The target was a CBS domain-containing protein from Gammaproteobacteria.

Target sequence: MLKSMLVADYMSRRVITLSPDLSVHEAIRVLLENQISGAPVVNESGELQGMFSESDCLKGALEASYHDTGIGPVSEYMTVDLQTVSGQTSILDAAEIFLADHRRRLPVVEEGKLIGQISRRDLLRAMDDFNRSQS

Starting binder sequence: NAEYYRRRLRRVRRRQGLPKRKLERILRKLEAMGFSPEVQFAITVLFIAAAPPGLDNSEIMDELERKIEEALAQ

Here is the predicted structure of the unmutated complex.
């Protein structure tokens, strides 16, 4: 029942990502244009390197403005100590991890490569499906 | 495994700082509705995880209890 509801069944597969070499200024543009608060950072091989969030944006913008030296890359400001899950993780296990990570984004990774992301909206769909299964 | 899910829920309560009395009240209501500890855990965790940003856990627990009470009133 709950073990048959998998991350792969609910995750968003189309994920806005950033290159580690992308400048913070350009990363901010990407976040604003796509109306998102953060994005995974992946290398050219698709391997997850970190997450770049709204707080990282603020920190990066302040550093760039203060130094007036050009904007450093996302890799200097991103969060690298990440909780991730696989597509085969149960949605309930993923939700518990999501809670522990202060309800942000939960990257879905297979063999180091980003394959998707779990957001609050995905968990809403899972909750709705679970409730219908209990009728 | 009933004890497994009860233990997991206690861990979540401690880690997330969920109001103990509110959670116990909610779990008693879910138990009375015939839900297993696994289902009680799933309802609680999924509801909190899916809640809009900006609500504190006490407010989220109040909303969960309200929804349970609506279901019981039917």
């Amino acid at each position: 029942m709950l073990k048959s509801m998998l991350v792969a069944d609910y995750m968003s597969r189309r994920v806005i990502t950033l290159s580690p070499d992308l400048s913070v200024h350009e990363a901010i543009r990407v976040l604003l244009e796509n109306q998102i608060s953060g994005a995974p950072v992946v290398n050219e091989s698709g391997e997850l390197q970190g997450m770049f969030s709204e707080s990282d944006c603020l920190k990066g913008a302040l550093e760039a403005s203060y130094h007036d030296t050009g904007i450093g890359p996302v890799s200097e400001y991103m969060t690298v100590d990440l909780q991730t899950v696989s597509g085969q993780t149960s949605i309930l296990d993923a939700a518990e991890i999501f809670l522990a990570d202060h309800r942000r984004r939960l990257p879905v990774v297979e063999e180091g490569k980003l394959i998707g992301q779990i957001s609050r909206r995905d968990l809403l769909r899972a909750m709705d499906d679970f409730n219908r299964s209990q009728s | 495994n009933a004890e497994y899910y009860r233990r997991r829920l206690r861990r979540v309560r401690r880690r997330q700082g969920l109001p103990k009395r509110k959670l116990e009240r909610i779990l008693r209501k879910l138990e009375a509705m015939g839900f297993s500890p696994e289902v009680q855990f799933a309802i609680t965790v999924l509801f909190i995880a899916a809640a809009p940003p900006g609500l504190d856990n006490s407010e989220i627990m109040d909303e969960l209890e309200r929804k349970i009470e609506e279901a019981l009133a039917q």

All structures and binding changes described here were computational predictions, not experimental observations.

The first step, Q16L, replaced Gln16 in binder helix 1, whose contacts were unknown because the starting design had no reliable pose. All told, the variant was predicted to bind more weakly and was dropped. It also lacked a dependable pose, so contacts offered no explanation.

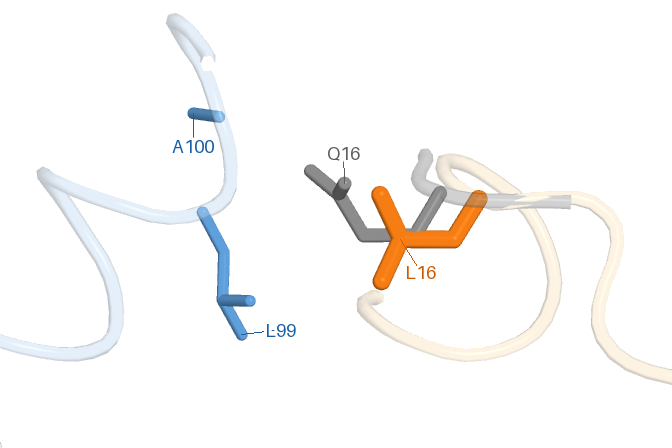
Q16L near target Leu99 and Ala100, with the old side chain gray, the new one orange and target residues blue. Throughout, dashed lines are the polar contacts of just the one model drawn; a bond that most other predictions lack is treated as absent in the text.

A51E put an acid in place of Ala51, a binder loop residue with no assignable contacts. Against the best design so far, still the starting one, it lost on predicted binding. The complex remained too uncertain to suggest why.

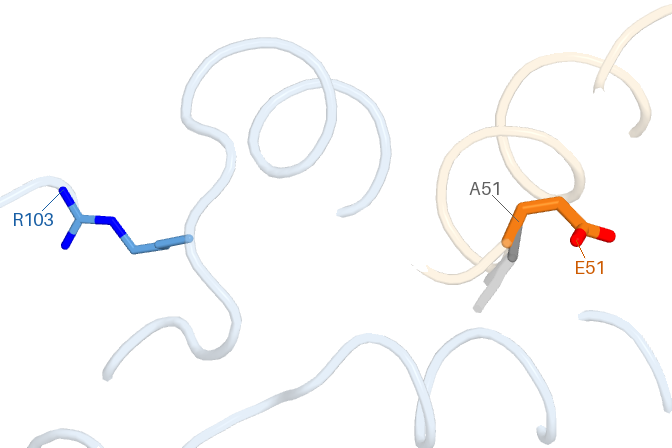
A51E near target Arg103.

I43T exchanged Ile43 in binder helix 3, likewise without known contacts, for a smaller, polar residue. Following this swap, the target was expected to be bound better, and Thr43 was kept. A credible pose emerged, although the faint contact of Thr43 with target Phe130 hardly explained the gain.

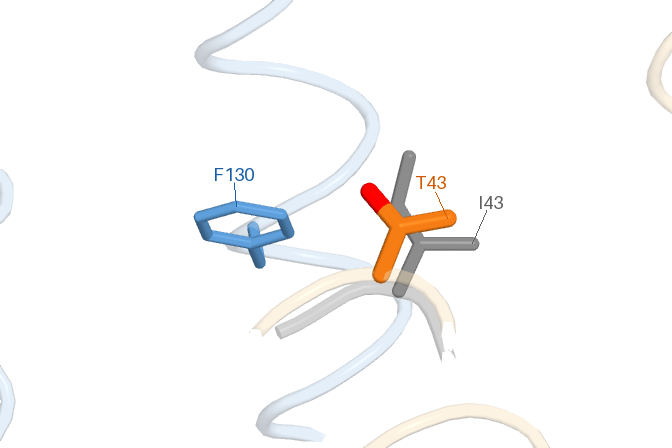
I43T near target Phe130.

In that pose, binder Gln16 lay against target Leu99 and hydrogen-bonded to its backbone, and the next step was Q16E. The variant was predicted to bind far more strongly and was carried forward. Glu16 kept the packing without the hydrogen bond, while binder Arg15 gained a salt bridge to target Glu96. The acid may have helped indirectly, by positioning its basic neighbor.

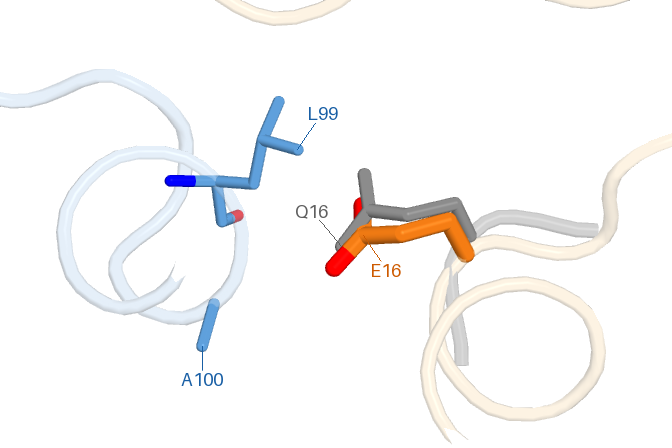
Q16E with target Leu99 and Ala100.

F35R+A71K changed binder loop residue Phe35, which grazed target Gln134, and Ala71 in helix 4, which had no stable contact. Against the best design so far, the pair won on predicted binding, and both swaps were retained. Arg35 hydrogen-bonded to the backbone of target Gln134, and Lys71 brushed target Ser135. Long polar side chains may suit this end of the target, but neither swap could be credited alone.

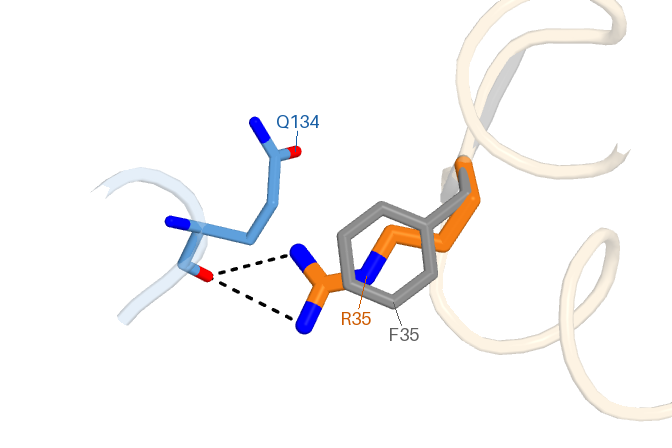
F35R with target Gln134.

R8H+A49D altered Arg8 in binder helix 1, salt-bridged to target Asp93 and Glu96, and Ala49 in helix 3, seated against target Ala95 and Leu99. Following these swaps, binding was expected to be much worse. No reliable pose remained. Losing the salt bridges or placing an acid on a nonpolar surface could each have been responsible.

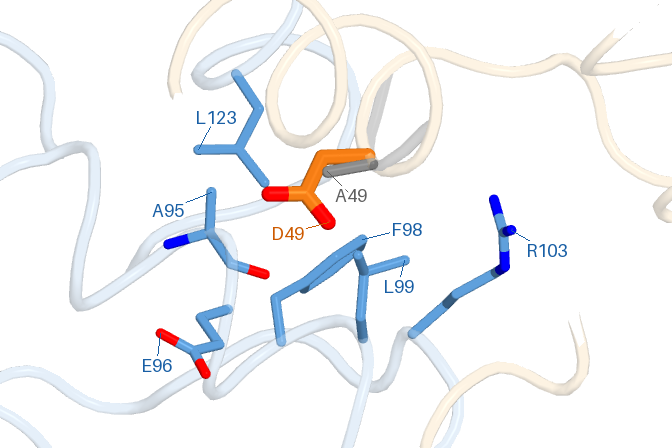
A49D overlaid on the earlier pose, with target Ala95, Glu96, Phe98, Leu99, Arg103 and Leu123.

A49L alone enlarged the binder side chain facing target Ala95 and Leu99. All told, the variant was predicted to bind far more weakly. Leu49 additionally reached target Phe98, Arg120 and Leu123, with a backbone hydrogen bond to Arg120. However, the backbone bonds from binder Ile48 to target Arg103 and binder Ala50 to target Arg120 disappeared, as did Ala50's packing on target Leu124. The bulk probably shifted the end of helix 3.

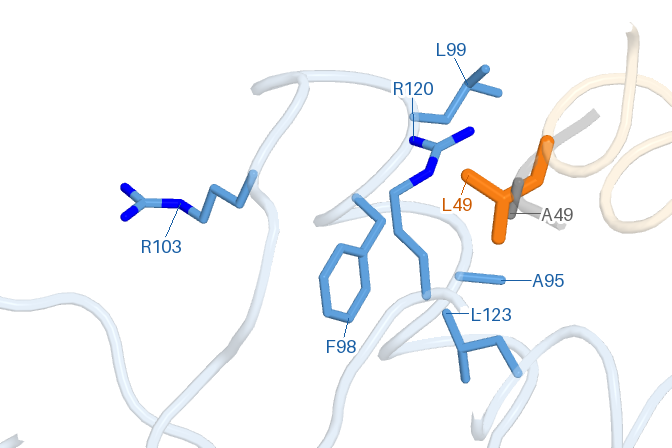
A49L with target Ala95, Phe98, Leu99, Arg103, Arg120 and Leu123.

F41E replaced the ring in binder helix 3 that rested on target Leu92. Against the best design so far, it lost heavily on predicted binding. Glu41 still met Leu92 but lay near target Glu96, suggesting charge repulsion. Binder Arg35 gained packing on target Gln134, but Arg15 left target Ala100, and the backbone bonds of binder Ile48 and Ala50 were lost.

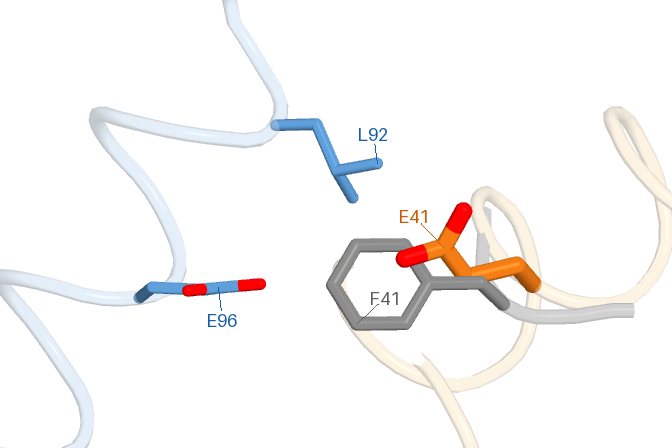
F41E with target Leu92 and Glu96.

I60D changed Ile60 in binder helix 4, which only skimmed target Arg103. Following the swap, the target was expected to be bound much less well. Asp60 made no lasting target contact. So small a contact change explained little; the isoleucine may instead have supported the binder's own fold.

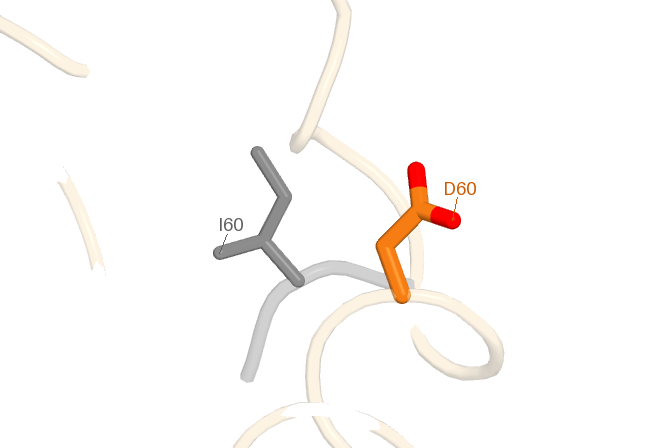
I60D, with the old binder overlaid on the new pose and no target residue close enough to show.

F41I+A50N altered binder Phe41, on target Leu92, and Ala50, which packed against target Leu124 and bonded to Arg120 through its backbone. The variant was predicted to bind far more weakly and had no trustworthy pose. Either losing the ring or crowding a polar amide against leucine might have unseated helix 3.

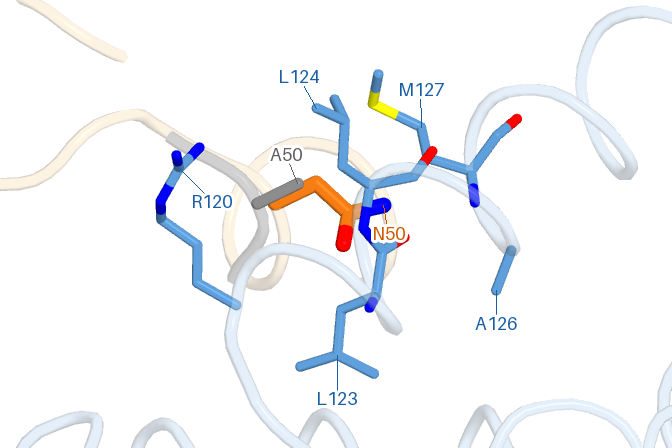
A50N overlaid on the earlier pose, with target Arg120, Leu123, Leu124, Ala126 and Met127.

R35F+A50I changed binder Arg35, bonded to the target Gln134 backbone, and Ala50, beside target Arg120 and Leu124. Against the best design so far, the pair lost by a wide margin in predicted binding. Phe35 only grazed Gln134, and Ile50 contacted target Leu123, Leu124 and Met127 without the backbone bond. Binder Val45 gained contact with target Glu96, but Val39, Leu46 and Phe47 lost target Gln134, Phe130 and Met127, respectively. Helix 3 seemed to have shifted, though the two swaps' effects could not be separated.

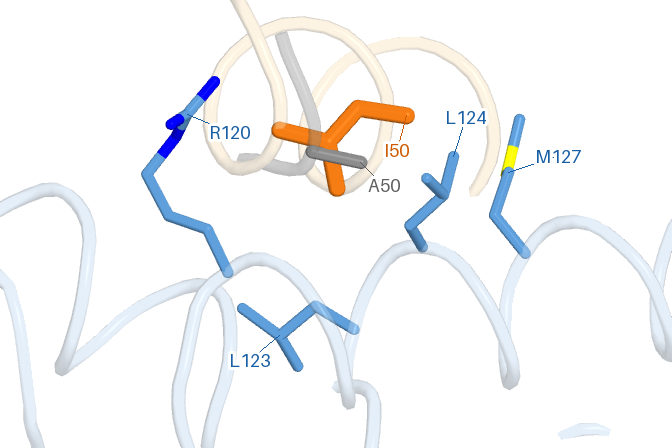
A50I with target Arg120, Leu123, Leu124 and Met127.

A49K introduced a long, basic side chain where binder Ala49 met target Ala95 and Leu99. Following it, binding was expected to be far worse. The model found no convincing pose, plausibly because this tight, nonpolar site accommodated neither the length nor the charge.

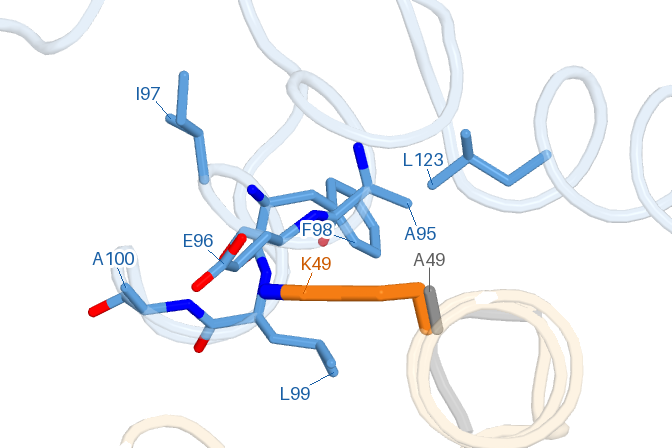
A49K overlaid on the earlier pose, with target Ala95 through Ala100 and Leu123.

F47L replaced Phe47 in binder helix 3, which lay against target Met127. All told, the variant was predicted to bind much more weakly. Leu47 kept that contact, leaving no obvious cause, although an aromatic face may pack better against methionine or within the binder itself.

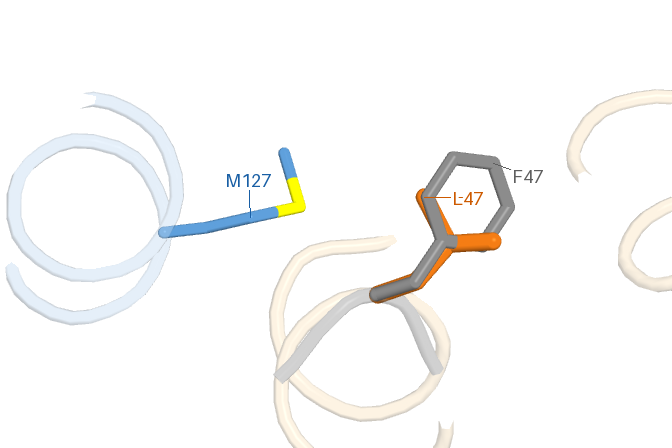
F47L with target Met127.

A49G removed the binder methyl group facing target Ala95 and Leu99. Against the best design so far, it lost heavily on predicted binding. Gly49 only brushed these and nearby target residues. Binder Val12, Glu16 and Val45 gained contacts, but Arg15 left target Ala100, and the backbone bonds of binder Ile48 and Ala50 vanished. Alanine apparently filled the space and steadied the helix without crowding it.

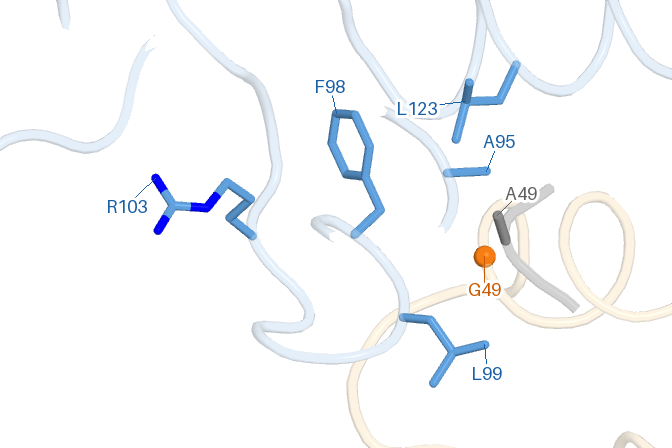
A49G with target Ala95, Phe98, Leu99, Arg103 and Leu123.

L46G+A49D changed two residues of binder helix 3: Leu46, against target Met127 and Phe130, and Ala49, against target Ala95 and Leu99. Following these swaps, the target was expected to be bound far less well. No dependable pose survived. Lost hydrophobic packing and a buried acid were both plausible causes.

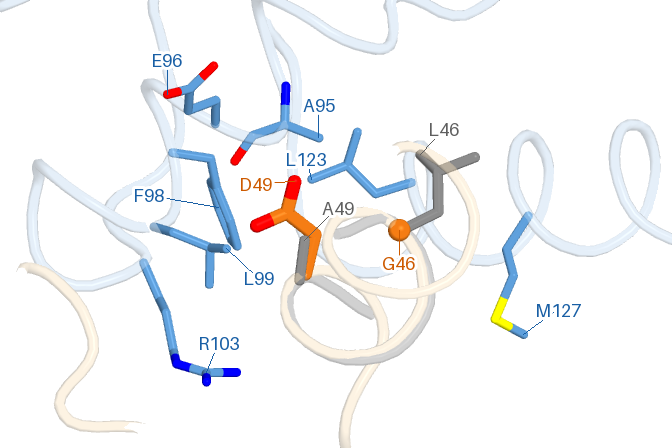
L46G+A49D overlaid on the earlier pose, with target Ala95, Glu96, Phe98, Leu99, Arg103, Leu123 and Met127.

Y5D+P52S replaced Tyr5 in binder helix 1, which had no persistent target contact, and loop residue Pro52, which lightly touched target Arg120. The variant was predicted to bind far more weakly, with no reliable pose. Such sparse contacts did not explain this, and either swap might have disturbed the binder's shape.

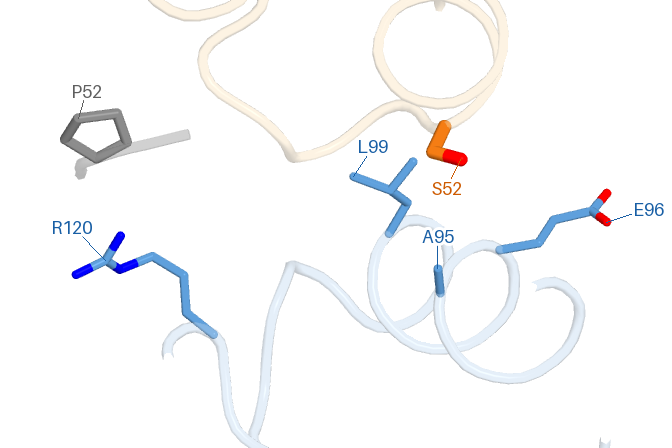
P52S overlaid on the earlier pose, with target Ala95, Glu96, Leu99 and Arg120.

E16D shortened the binder acid resting on target Leu99. Against the best design so far, it lost by a large margin in predicted binding. Asp16 made no steady contact, and binder Pro53 left target Arg120, although binder Ala50 gained target Leu123. Charge alone seemed insufficient here without glutamate's reach.

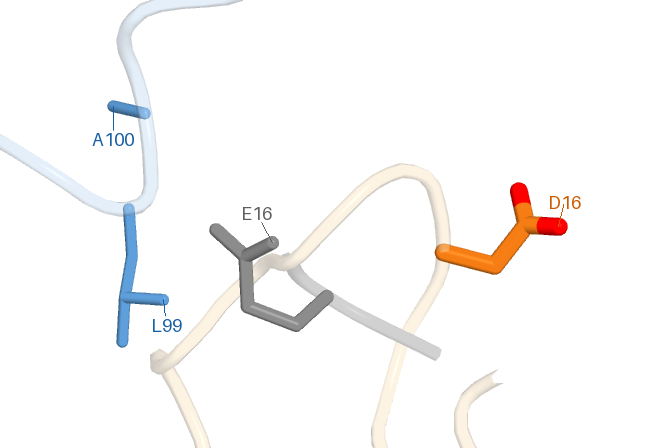
E16D with target Leu99 and Ala100.

E16Q+A42D altered binder Glu16, on target Leu99, and Ala42 in helix 3, nestled among target Leu2, Leu92 and Phe130. Following the pair, binding was expected to be much worse, and the pose became uncertain. Gln16 had already fared worse than glutamate, and Asp42 probably added the cost of burying a charge.

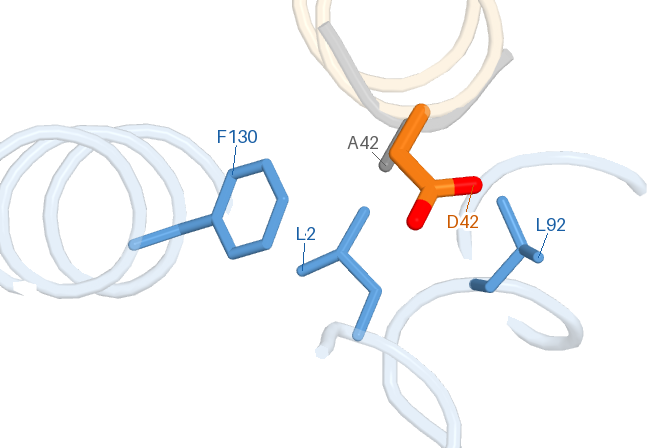
A42D with target Leu2, Leu92 and Phe130.

A42R changed only the binder alanine enclosed by target Leu2, Leu92 and Phe130. All told, the variant was predicted to bind far more weakly. It had no credible pose, consistent with a small hydrophobic site unsuited to bulk or charge.

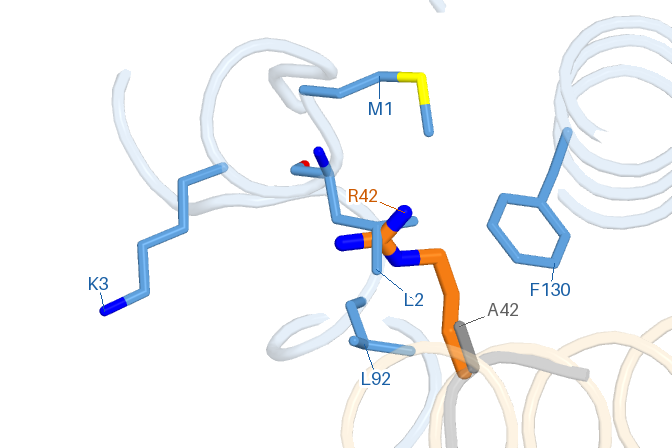
A42R overlaid on the earlier pose, with target Met1, Leu2, Lys3, Leu92 and Phe130.

The best design overall carried Q16E+F35R+I43T+A71K. It had a confidently modelled interface and was predicted to bind far better than the starting design.

Final binder sequence: NAEYYRRRLRRVRRREGLPKRKLERILRKLEAMGRSPEVQFATTVLFIAAAPPGLDNSEIMDELERKIEEKLAQ

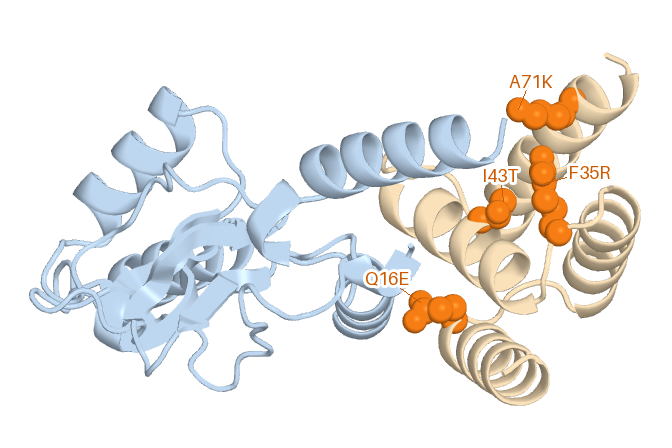
The final complex, with the target pale blue, the binder pale orange and side chains differing from the start as orange spheres.

The predictions favored a binder that laid helix 3 closely along the target's hydrophobic surface. Binder positions 42, 49 and 50 suited alanine, with the clearest evidence at 49, where larger, smaller and charged residues all fared poorly. Around them, binder Phe41 and Val45 covered target Leu92, Val39 and Leu46 met target Phe130, Phe47 met target Met127, and Ile48 met target Leu99. The backbone bonds from binder Ile48 and Ala50 to target Arg103 and Arg120 were lost in several weaker variants.

At the edges, the favored design paired binder Arg8 with target Asp93 and Glu96, and binder Arg15 with Glu96. It also had glutamate at binder position 16, threonine at 43 and, on evidence from paired swaps only, arginine at 35. The predictions argued against charge on the nonpolar face of helix 3, an acid at position 41 near target Glu96, bulk at the alanine sites and loss of the Phe47 ring. They also cautioned against treating binder residues with little target contact, such as Ile60, as free to change.